# Mutating a nanobody against lipoprotein LpqN

The target is lipoprotein LpqN from Streptomycetaceae: MNPKAAKPQCQPFADLEDLSGAAAPKAVTHLALESKETPGTIHSVSLALLPGDNAAKALEAARKALPSCGDFAETTDDPAPEESSTVEYALTGGAGYDLGDDALSLAFGTDGLYSIVVTVVRVGPVLVRGMSVNVFGPPPAAIPEAVMKAQVDKVAAITRPAH

The starting nanobody, numbered sequentially along its chain, is: EVQLQASGGGFVQPGGSLRLSCAASGYTSDIRFDGWFRQAPGKEREFVSAISASSSGDTYYADSVKGRFTISRDNSKNTVYLQMNSLRAEDTATYYCAPYEILLRGSRLVVIFYWGQGTQVTVSS

Structure prediction before any mutation:
Amino acid sequence: MNPKAAKPQCQPFADLEDLSGAAAPKAVTHLALESKETPGTIHSVSLALLPGDNAAKALEAARKALPSCGDFAETTDDPAPEESSTVEYALTGGAGYDLGDDALSLAFGTDGLYSIVVTVVRVGPVLVRGMSVNVFGPPPAAIPEAVMKAQVDKVAAITRPAH
Amino acid sequence: EVQLQASGGGFVQPGGSLRLSCAASGYTSDIRFDGWFRQAPGKEREFVSAISASSSGDTYYADSVKGRFTISRDNSKNTVYLQMNSLRAEDTATYYCAPYEILLRGSRLVVIFYWGQGTQVTVSS
Repeated sequence: MNPKAAKPQCQPFADLEDLSGAAAPKAVTHLALESKETPGTIHSVSLALLPGDNAAKALEAARKALPSCGDFAETTDDPAPEESSTVEYALTGGAGYDLGDDALSLAFGTDGLYSIVVTVVRVGPVLVRGMSVNVFGPPPAAIPEAVMKAQVDKVAAITRPAH
Repeated sequence: EVQLQASGGGFVQPGGSLRLSCAASGYTSDIRFDGWFRQAPGKEREFVSAISASSSGDTYYADSVKGRFTISRDNSKNTVYLQMNSLRAEDTATYYCAPYEILLRGSRLVVIFYWGQGTQVTVSS
């Protein structure tokens, strides 16, 4: 299990940051892209299929926890070489894109070094998560809605009844 | 192991120039950028400039330094340079070189900085 929030009530945000460790996902895929529109920004898209209603529970838990997690620290038990084992974030959140069954947007800011913007869309049991990371000052724009829509549409097509 | 050696700081009058350099060894293929940052007393560390490790070699500048500073890289020496022209008092700071990488660890994007020692730049009459 990696990472862990310092305050247990903030664990939903650590779980959304590291989908491979959260809610026992059945399948996870990743893609990373350098943004042409926002120089120096790296985007990542992850798809996670979660058992039961865990995808819905993940978004609900994050939304409920957000008012009490404006400062958010997390610890990693297997850091990469030169990675800090503990990171502190300023966390804000809001509505995500109008896509899929439910959506959430999060911004994780560090003290002057980098920022992460996360946008999550749920399609049934699947979380489609876009991440953006930028080192060049202000928080990056979220991964473009068109990119998220393309992934959401692919997931929806797979989940339609075959005839 | 990444090892960094920065040099080129000093004292200069307003309008003057300095050239910083940062020699590095032990780079991994995952380094995305070579960056320069600075910190003035009582202020947060701030981004100054970066050059992409990709074949495009794209360069990036903070608004406060655009048109005055130029970043470049000599791949044969594994060295990054920051040419600072038209220096102003507000450029006074400790300057740090920091290559950084962005890694996928599972599904997390992790930013890892390799900080060099700072070099002092002082711009004063």

Every structure and every effect on binding described here comes from computational prediction, not measurement.

## Round 1: Ser52Leu/Arg108Lys

Binder Ser52 in CDR2 has no stable contact, while Arg108 in CDR3 lies against target Pro3, Glu17 and Asp18 and forms a salt bridge with Glu83. Predicted affinity is essentially unchanged, so the parent sequence stays. Leu52 only grazes target Pro39, and Lys108 pairs with Glu17 and Glu74 instead. This acidic patch seems to accept either positive side chain.

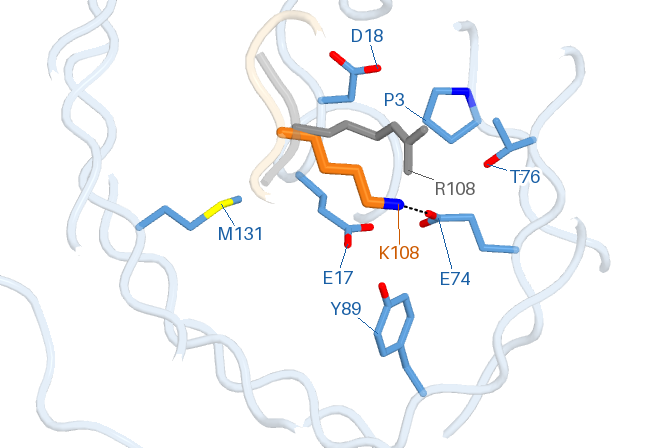
Arg108Lys near target Glu17, Asp18 and Glu74, with the old side chain gray, the new one orange and target residues blue. Only one of the repeated predictions is pictured each time, with dashes for its possible hydrogen bonds; the text follows the consensus of the predictions, so the two can differ.

## Round 2: Phe33Tyr/Ser107Thr

Phe33 in CDR1 rests on target Gly40 and Phe136, and Ser107 in CDR3 hydrogen-bonds to target Asp18, Leu19 and Arg129. The variant ranks higher and becomes the parent sequence. Tyr33 keeps Phe136 and adds a hydrogen bond to Glu34. Thr107 retains serine's bonds, adds one to the Ser20 backbone and packs against Leu19, Ser20 and Ser46. Both extend an existing interaction, and either could explain the gain.

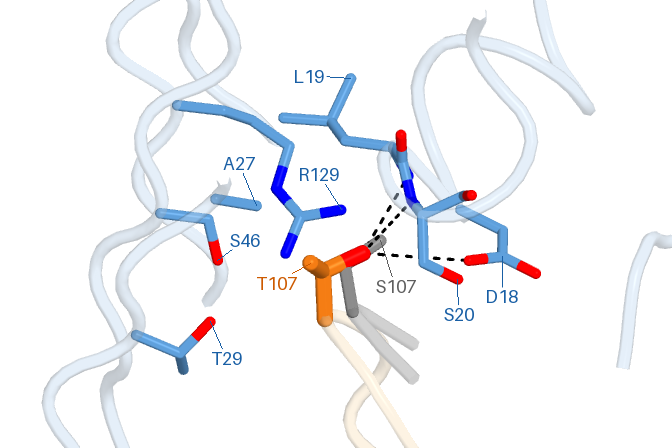
Ser107Thr among target Asp18, Leu19, Ser20, Ser46 and Arg129.

## Round 3: Ala50Ser/Val111Lys/Phe113Met

Ala50 in CDR2 touches target Phe136. In CDR3, Val111 meets target Tyr114, and Phe113 covers target Leu113, Tyr114 and Val135. Predicted affinity decreases sharply. The pose shifts, Ser50 scarcely reaches Phe136, and Met113 has no lasting partner. Lys111 bonds to the Val135 backbone, probably a poor exchange for the lost hydrophobic packing.

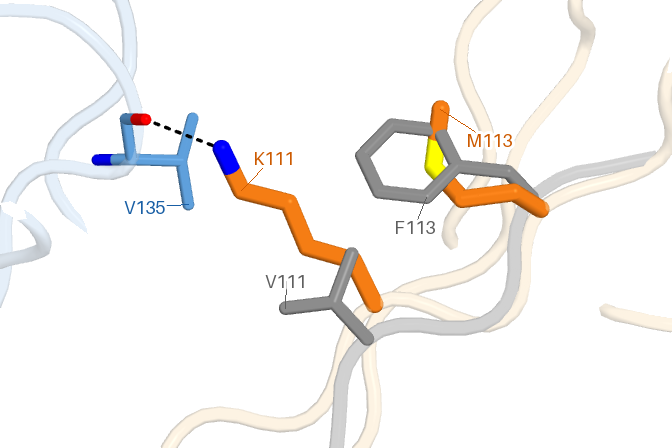
Phe113Met and Val111Lys near target Val135, with the old binder laid onto the new pose.

## Round 4: Tyr100Glu/Arg108Trp/Tyr114Glu

In CDR3, Tyr100 contacts target Val135, Arg108 occupies the acidic patch, and Tyr114 leans on target Glu82. This variant ranks far lower, with no reliable placement on the target. Removing a positive charge and adding negative ones plausibly clashes with the acidic surface, though the mutations cannot be separated.

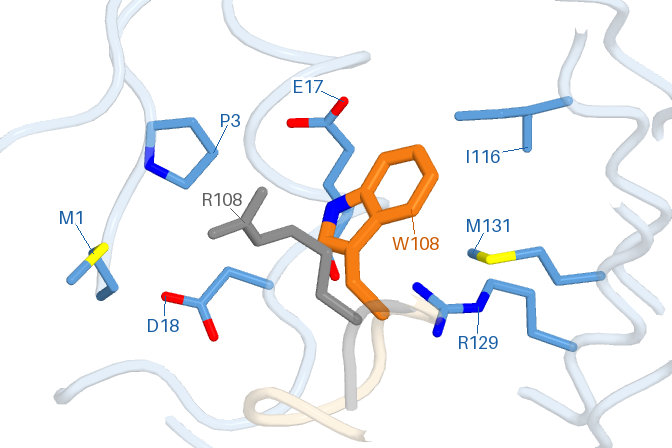
Arg108Trp with target Pro3, Glu17 and Asp18.

## Round 5: Ile102Met/Gly106Ser/Arg108Ile

Within CDR3, Ile102 sits on target Ile42 and Val133, Gly106 makes no persistent contact, and Arg108 pairs with target Glu83. The nanobody is predicted to bind much more weakly, and its pose is uncertain. The lost charge at 108 is again a suspect, but so are altered packing at 102 and reduced flexibility at 106.

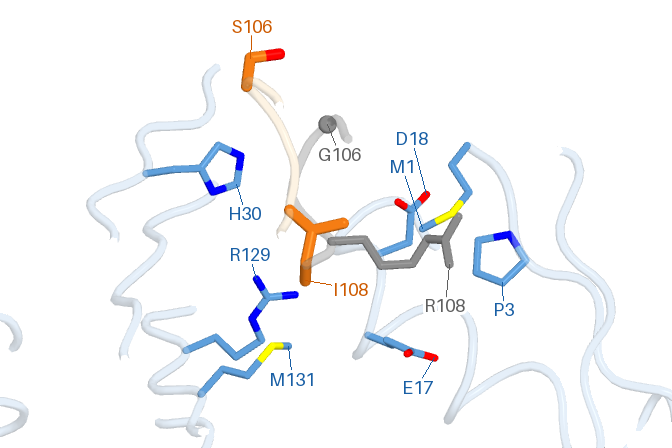
Arg108Ile and Gly106Ser with target Glu17, Asp18 and His30.

## Round 6: Arg105Thr/Tyr114Ser

Binder Arg105 in CDR3 touches target Ala80, and binder Tyr114 touches Glu82. Predicted affinity decreases steeply, and no dependable complex emerges. Shorter side chains may fail to reach this acidic target loop, although such modest contacts hardly explain so large a drop.

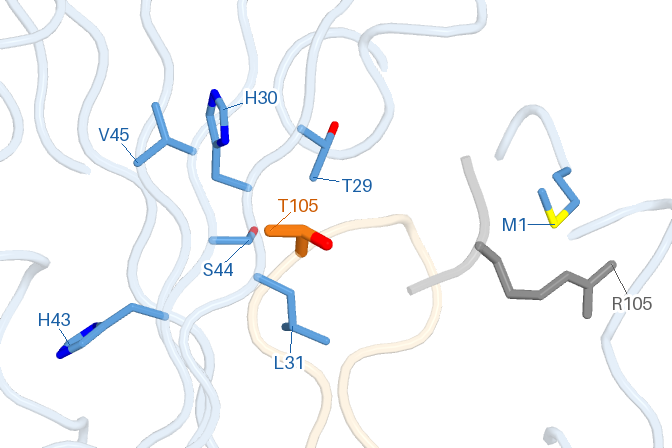
Arg105Thr near target Thr29, His30 and Leu31, with the variant laid onto the earlier design's pose.

## Round 7: Thr107Asp/Ile112Leu/Phe113Tyr

Thr107 bonds into the target's Asp18–Ser20 loop, its CDR3 neighbor Ile112 lies on target Glu82 and Glu83, and Phe113 covers target Leu113, Tyr114 and Val135. The variant ranks about level, leaving the parent sequence in place. Asp107 gains a salt bridge with Arg129 but sits near the like-charged Asp18. Leu112 keeps only Glu83, and Tyr113 bonds to the Leu113 backbone while losing Val135. Gains and losses may cancel.

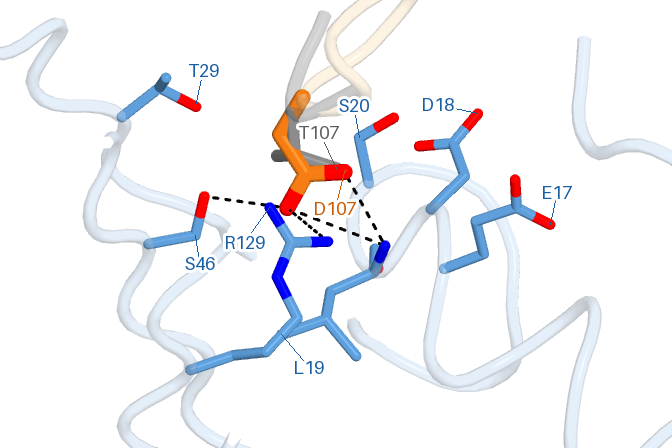
Thr107Asp with target Asp18, Ser46 and Arg129.

## Round 8: Arg32Lys/Ile102Thr

Arg32 in CDR1 only brushes target Ile42, whereas Ile102 packs against both Ile42 and Val133. The pair is predicted to bind more weakly. Lys32 remains peripheral, and Thr102 keeps Ile42 alone. A hydroxyl on this hydrophobic patch is a plausible cost.

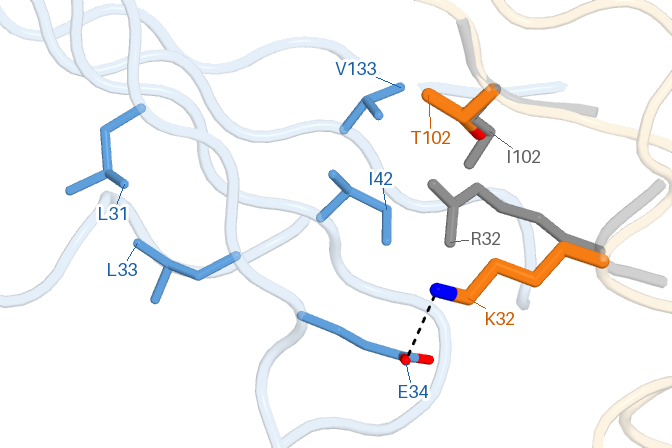
Ile102Thr and Arg32Lys with target Glu34, Ile42 and Val133.

## Round 9: Leu104Ile/Arg105Gln/Ile112Leu

In CDR3, Leu104 grazes target Ser44, Arg105 meets Ala80, and Ile112 meets Glu82 and Glu83. This combination ranks lower. Ile104 finds target Ala32, but Gln105 and Leu112 both disengage, and binder Thr107 loses Ser20 and Ser46. The loop appears less well seated overall.

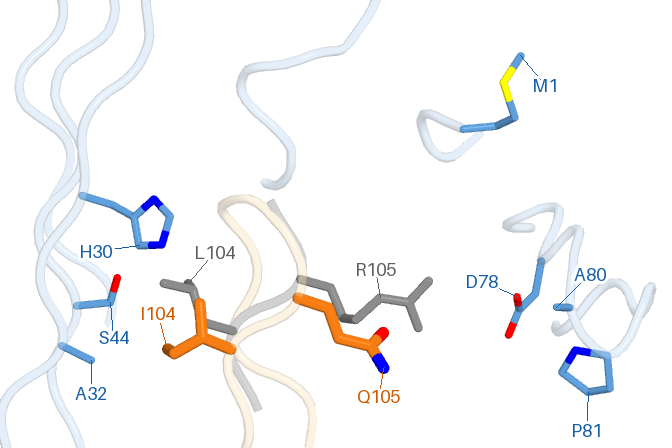
Arg105Gln and Leu104Ile with target Ala32, Ser44 and Ala80.

## Round 10: Tyr33Phe/Leu109Gly

Tyr33 contacts target Glu34 and Phe136, and Leu109 in CDR3 lies across target Ile42, Ser44, Met131 and Val133. Predicted affinity decreases drastically, leaving the binding mode unresolved. Phe33 supported a pose in the starting design, so the likelier cause is glycine, which strips a hydrophobic anchor from the target's sheet.

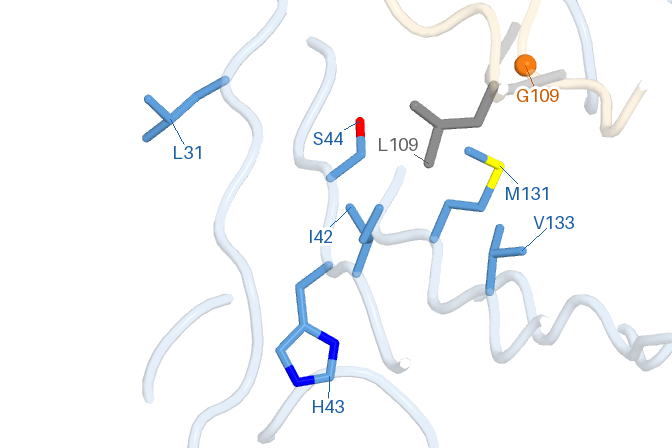
Leu109Gly with target Ile42, Ser44, Met131 and Val133.

## Round 11: Tyr33His/Arg105Leu

Tyr33 bonds to target Glu34 and rests on Phe136, while Arg105 touches target Ala80. The result is predicted to bind more weakly. His33 holds neither of tyrosine's partners, and Leu105 settles against target Asp78. A smaller, more polar ring may suit Phe136 poorly, though the change at 105 could also contribute.

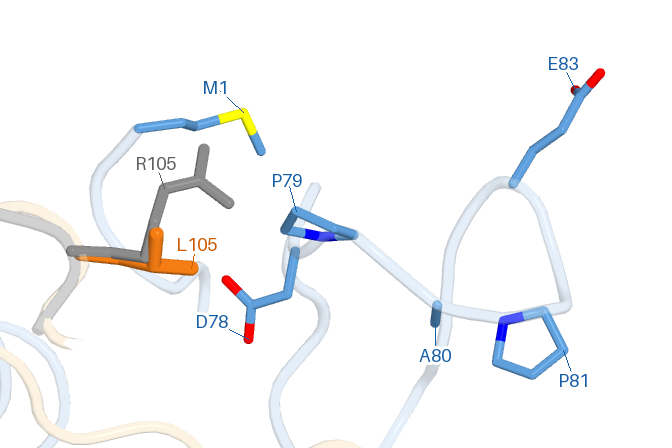
Arg105Leu with target Asp78, Pro79 and Ala80.

## Round 12: Arg32Asp/Tyr100Asp

Binder Arg32 lies at the edge of target Ile42, and Tyr100 rests on Val135. The variant ranks far lower and has no trustworthy pose. The added negative charge may be unwelcome on an acidic target, or Arg32 may support the nanobody's own loops. Its slight target contact offers no explanation.

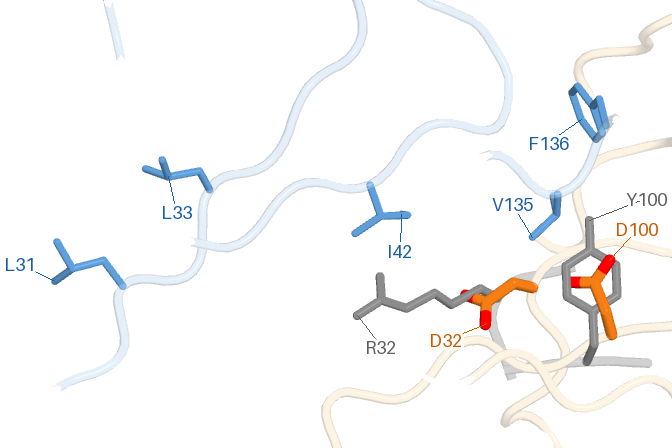
Tyr100Asp and Arg32Asp with target Ile42, Val135 and Phe136.

## Round 13: Arg108Tyr/Val111Thr

Arg108 engages target Glu17, Asp18 and Glu83, and Val111 packs against target Tyr114. Predicted affinity decreases severely, with no convincing arrangement of the complex. Every uncharged replacement at 108 has now accompanied a collapse, whereas lysine was tolerated. That suggests the charge matters, although each came with other mutations.

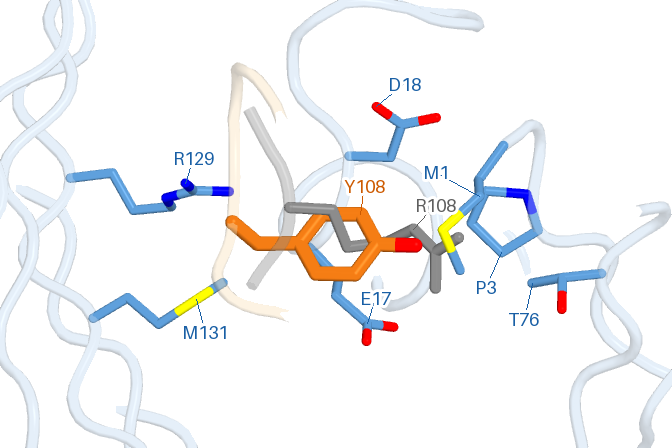
Arg108Tyr with target Pro3, Glu17 and Asp18.

## Round 14: Tyr100Asp/Phe113Tyr

Tyr100 contacts target Val135, and Phe113 spans target Leu113, Tyr114 and Val135. Predicted affinity increases, and this becomes the parent sequence. Asp100 still touches Val135. Tyr113 packs on Leu113 and Val135 and bonds to the Val135 backbone, while binder Leu109 gains a backbone bond to target Tyr114.

An aromatic ring with an added polar tether may suit this site, although Tyr113 brought no net gain among the mutations of round 7. Asp100 is evidently tolerated here, which shifts suspicion in round 12 toward Arg32Asp or the combination.

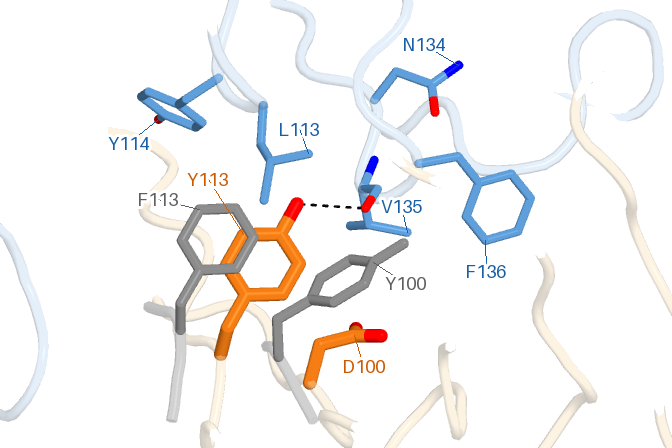
Phe113Tyr and Tyr100Asp with target Leu113, Val135 and Phe136.

## Round 15: Asp100Ile/Ile102Val/Tyr114Lys

Binder Asp100 touches target Val135, Ile102 meets Ile42 and Val135, and binder Tyr114 now only skims Glu82. The variant is predicted to bind more tightly and takes over as the parent sequence. Ile100 packs against Val135 and Phe136, Val102 keeps Ile42, and Lys114 forms a salt bridge with Glu82. Matching hydrocarbon to the hydrophobic loop and positive charge to the acidic one probably helps, though individual contributions are unknown.

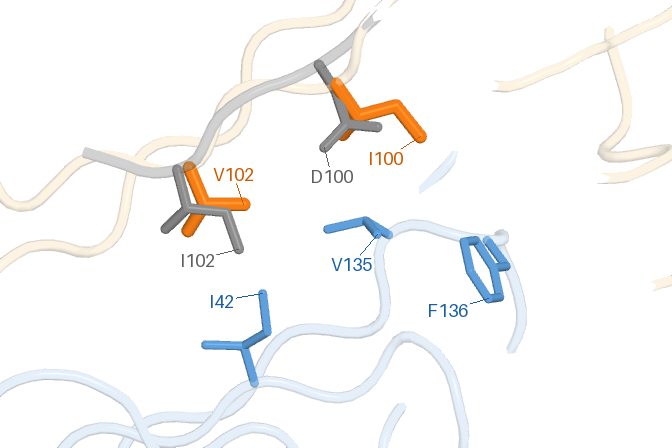
Ile102Val and Asp100Ile with target Ile42, Val135 and Phe136.

## Round 16: Arg105Phe/Gly106Gln

Arg105 now forms a salt bridge and a hydrogen bond with target Asp78 and touches Ala80, while Gly106 just brushes Ser20 and Thr29. The ranking hardly moves, and the parent sequence is retained. Phe105 lies on target Pro79, Gln106 grazes Asp18, and binder Arg108 switches from Glu83 to Asp78. Ring packing and this rearrangement may offset the lost arginine.

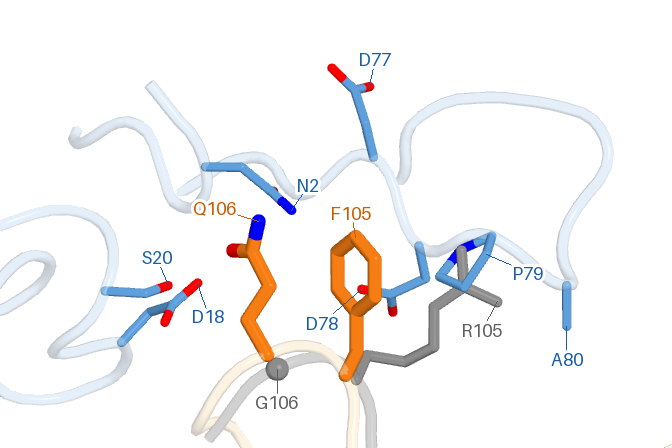
Arg105Phe and Gly106Gln with target Asp18, Asp78 and Pro79.

## What LpqN wants from a binder

The best design comes from round 15 and ranks far higher than the start, with a confidently predicted interface. It carries Phe33Tyr/Tyr100Ile/Ile102Val/Ser107Thr/Phe113Tyr/Tyr114Lys.

Its sequence is: EVQLQASGGGFVQPGGSLRLSCAASGYTSDIRYDGWFRQAPGKEREFVSAISASSSGDTYYADSVKGRFTISRDNSKNTVYLQMNSLRAEDTATYYCAPIEVLLRGTRLVVIYKWGQGTQVTVSS

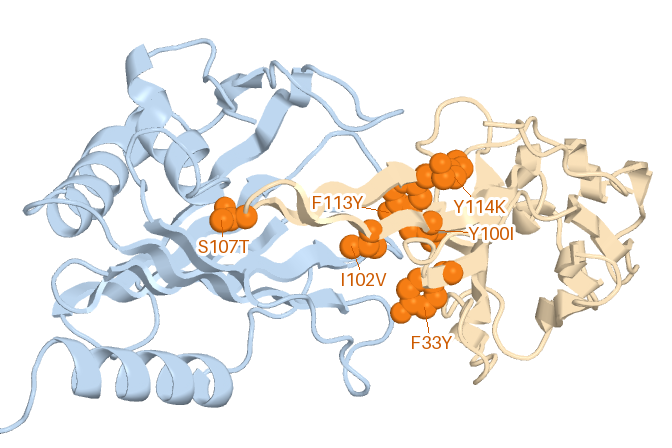
The final complex, with the target pale blue, the binder pale orange and side chains that differ from the start as orange spheres.

The predictions favor hydrophobic cover for the target's sheet and adjoining loops. Binder Leu109 lies over target Met131 and Val133, with Val102 on Ile42. Binder Tyr33, Ile100, Val111 and Tyr113 surround target Val135, supported by Phe47, Ala50 and Tyr60 on Phe136. Tyrosine appears well suited to 33 and 113, while 100 is more permissive.

Around the acidic rim, they favor positive charge at binder 108, facing Glu17, Asp18 and Glu83, and at 114, facing Glu82. Position 107 suits a small hydrogen-bonding residue such as threonine, and 105 accommodates arginine or phenylalanine.

Since mutations always came in groups, the cautions are inferences. The predictions argue against neutralizing 108, removing the side chain at 109, making 102 or 111 polar, giving up the ring at 113, and placing acids at 32 or 114.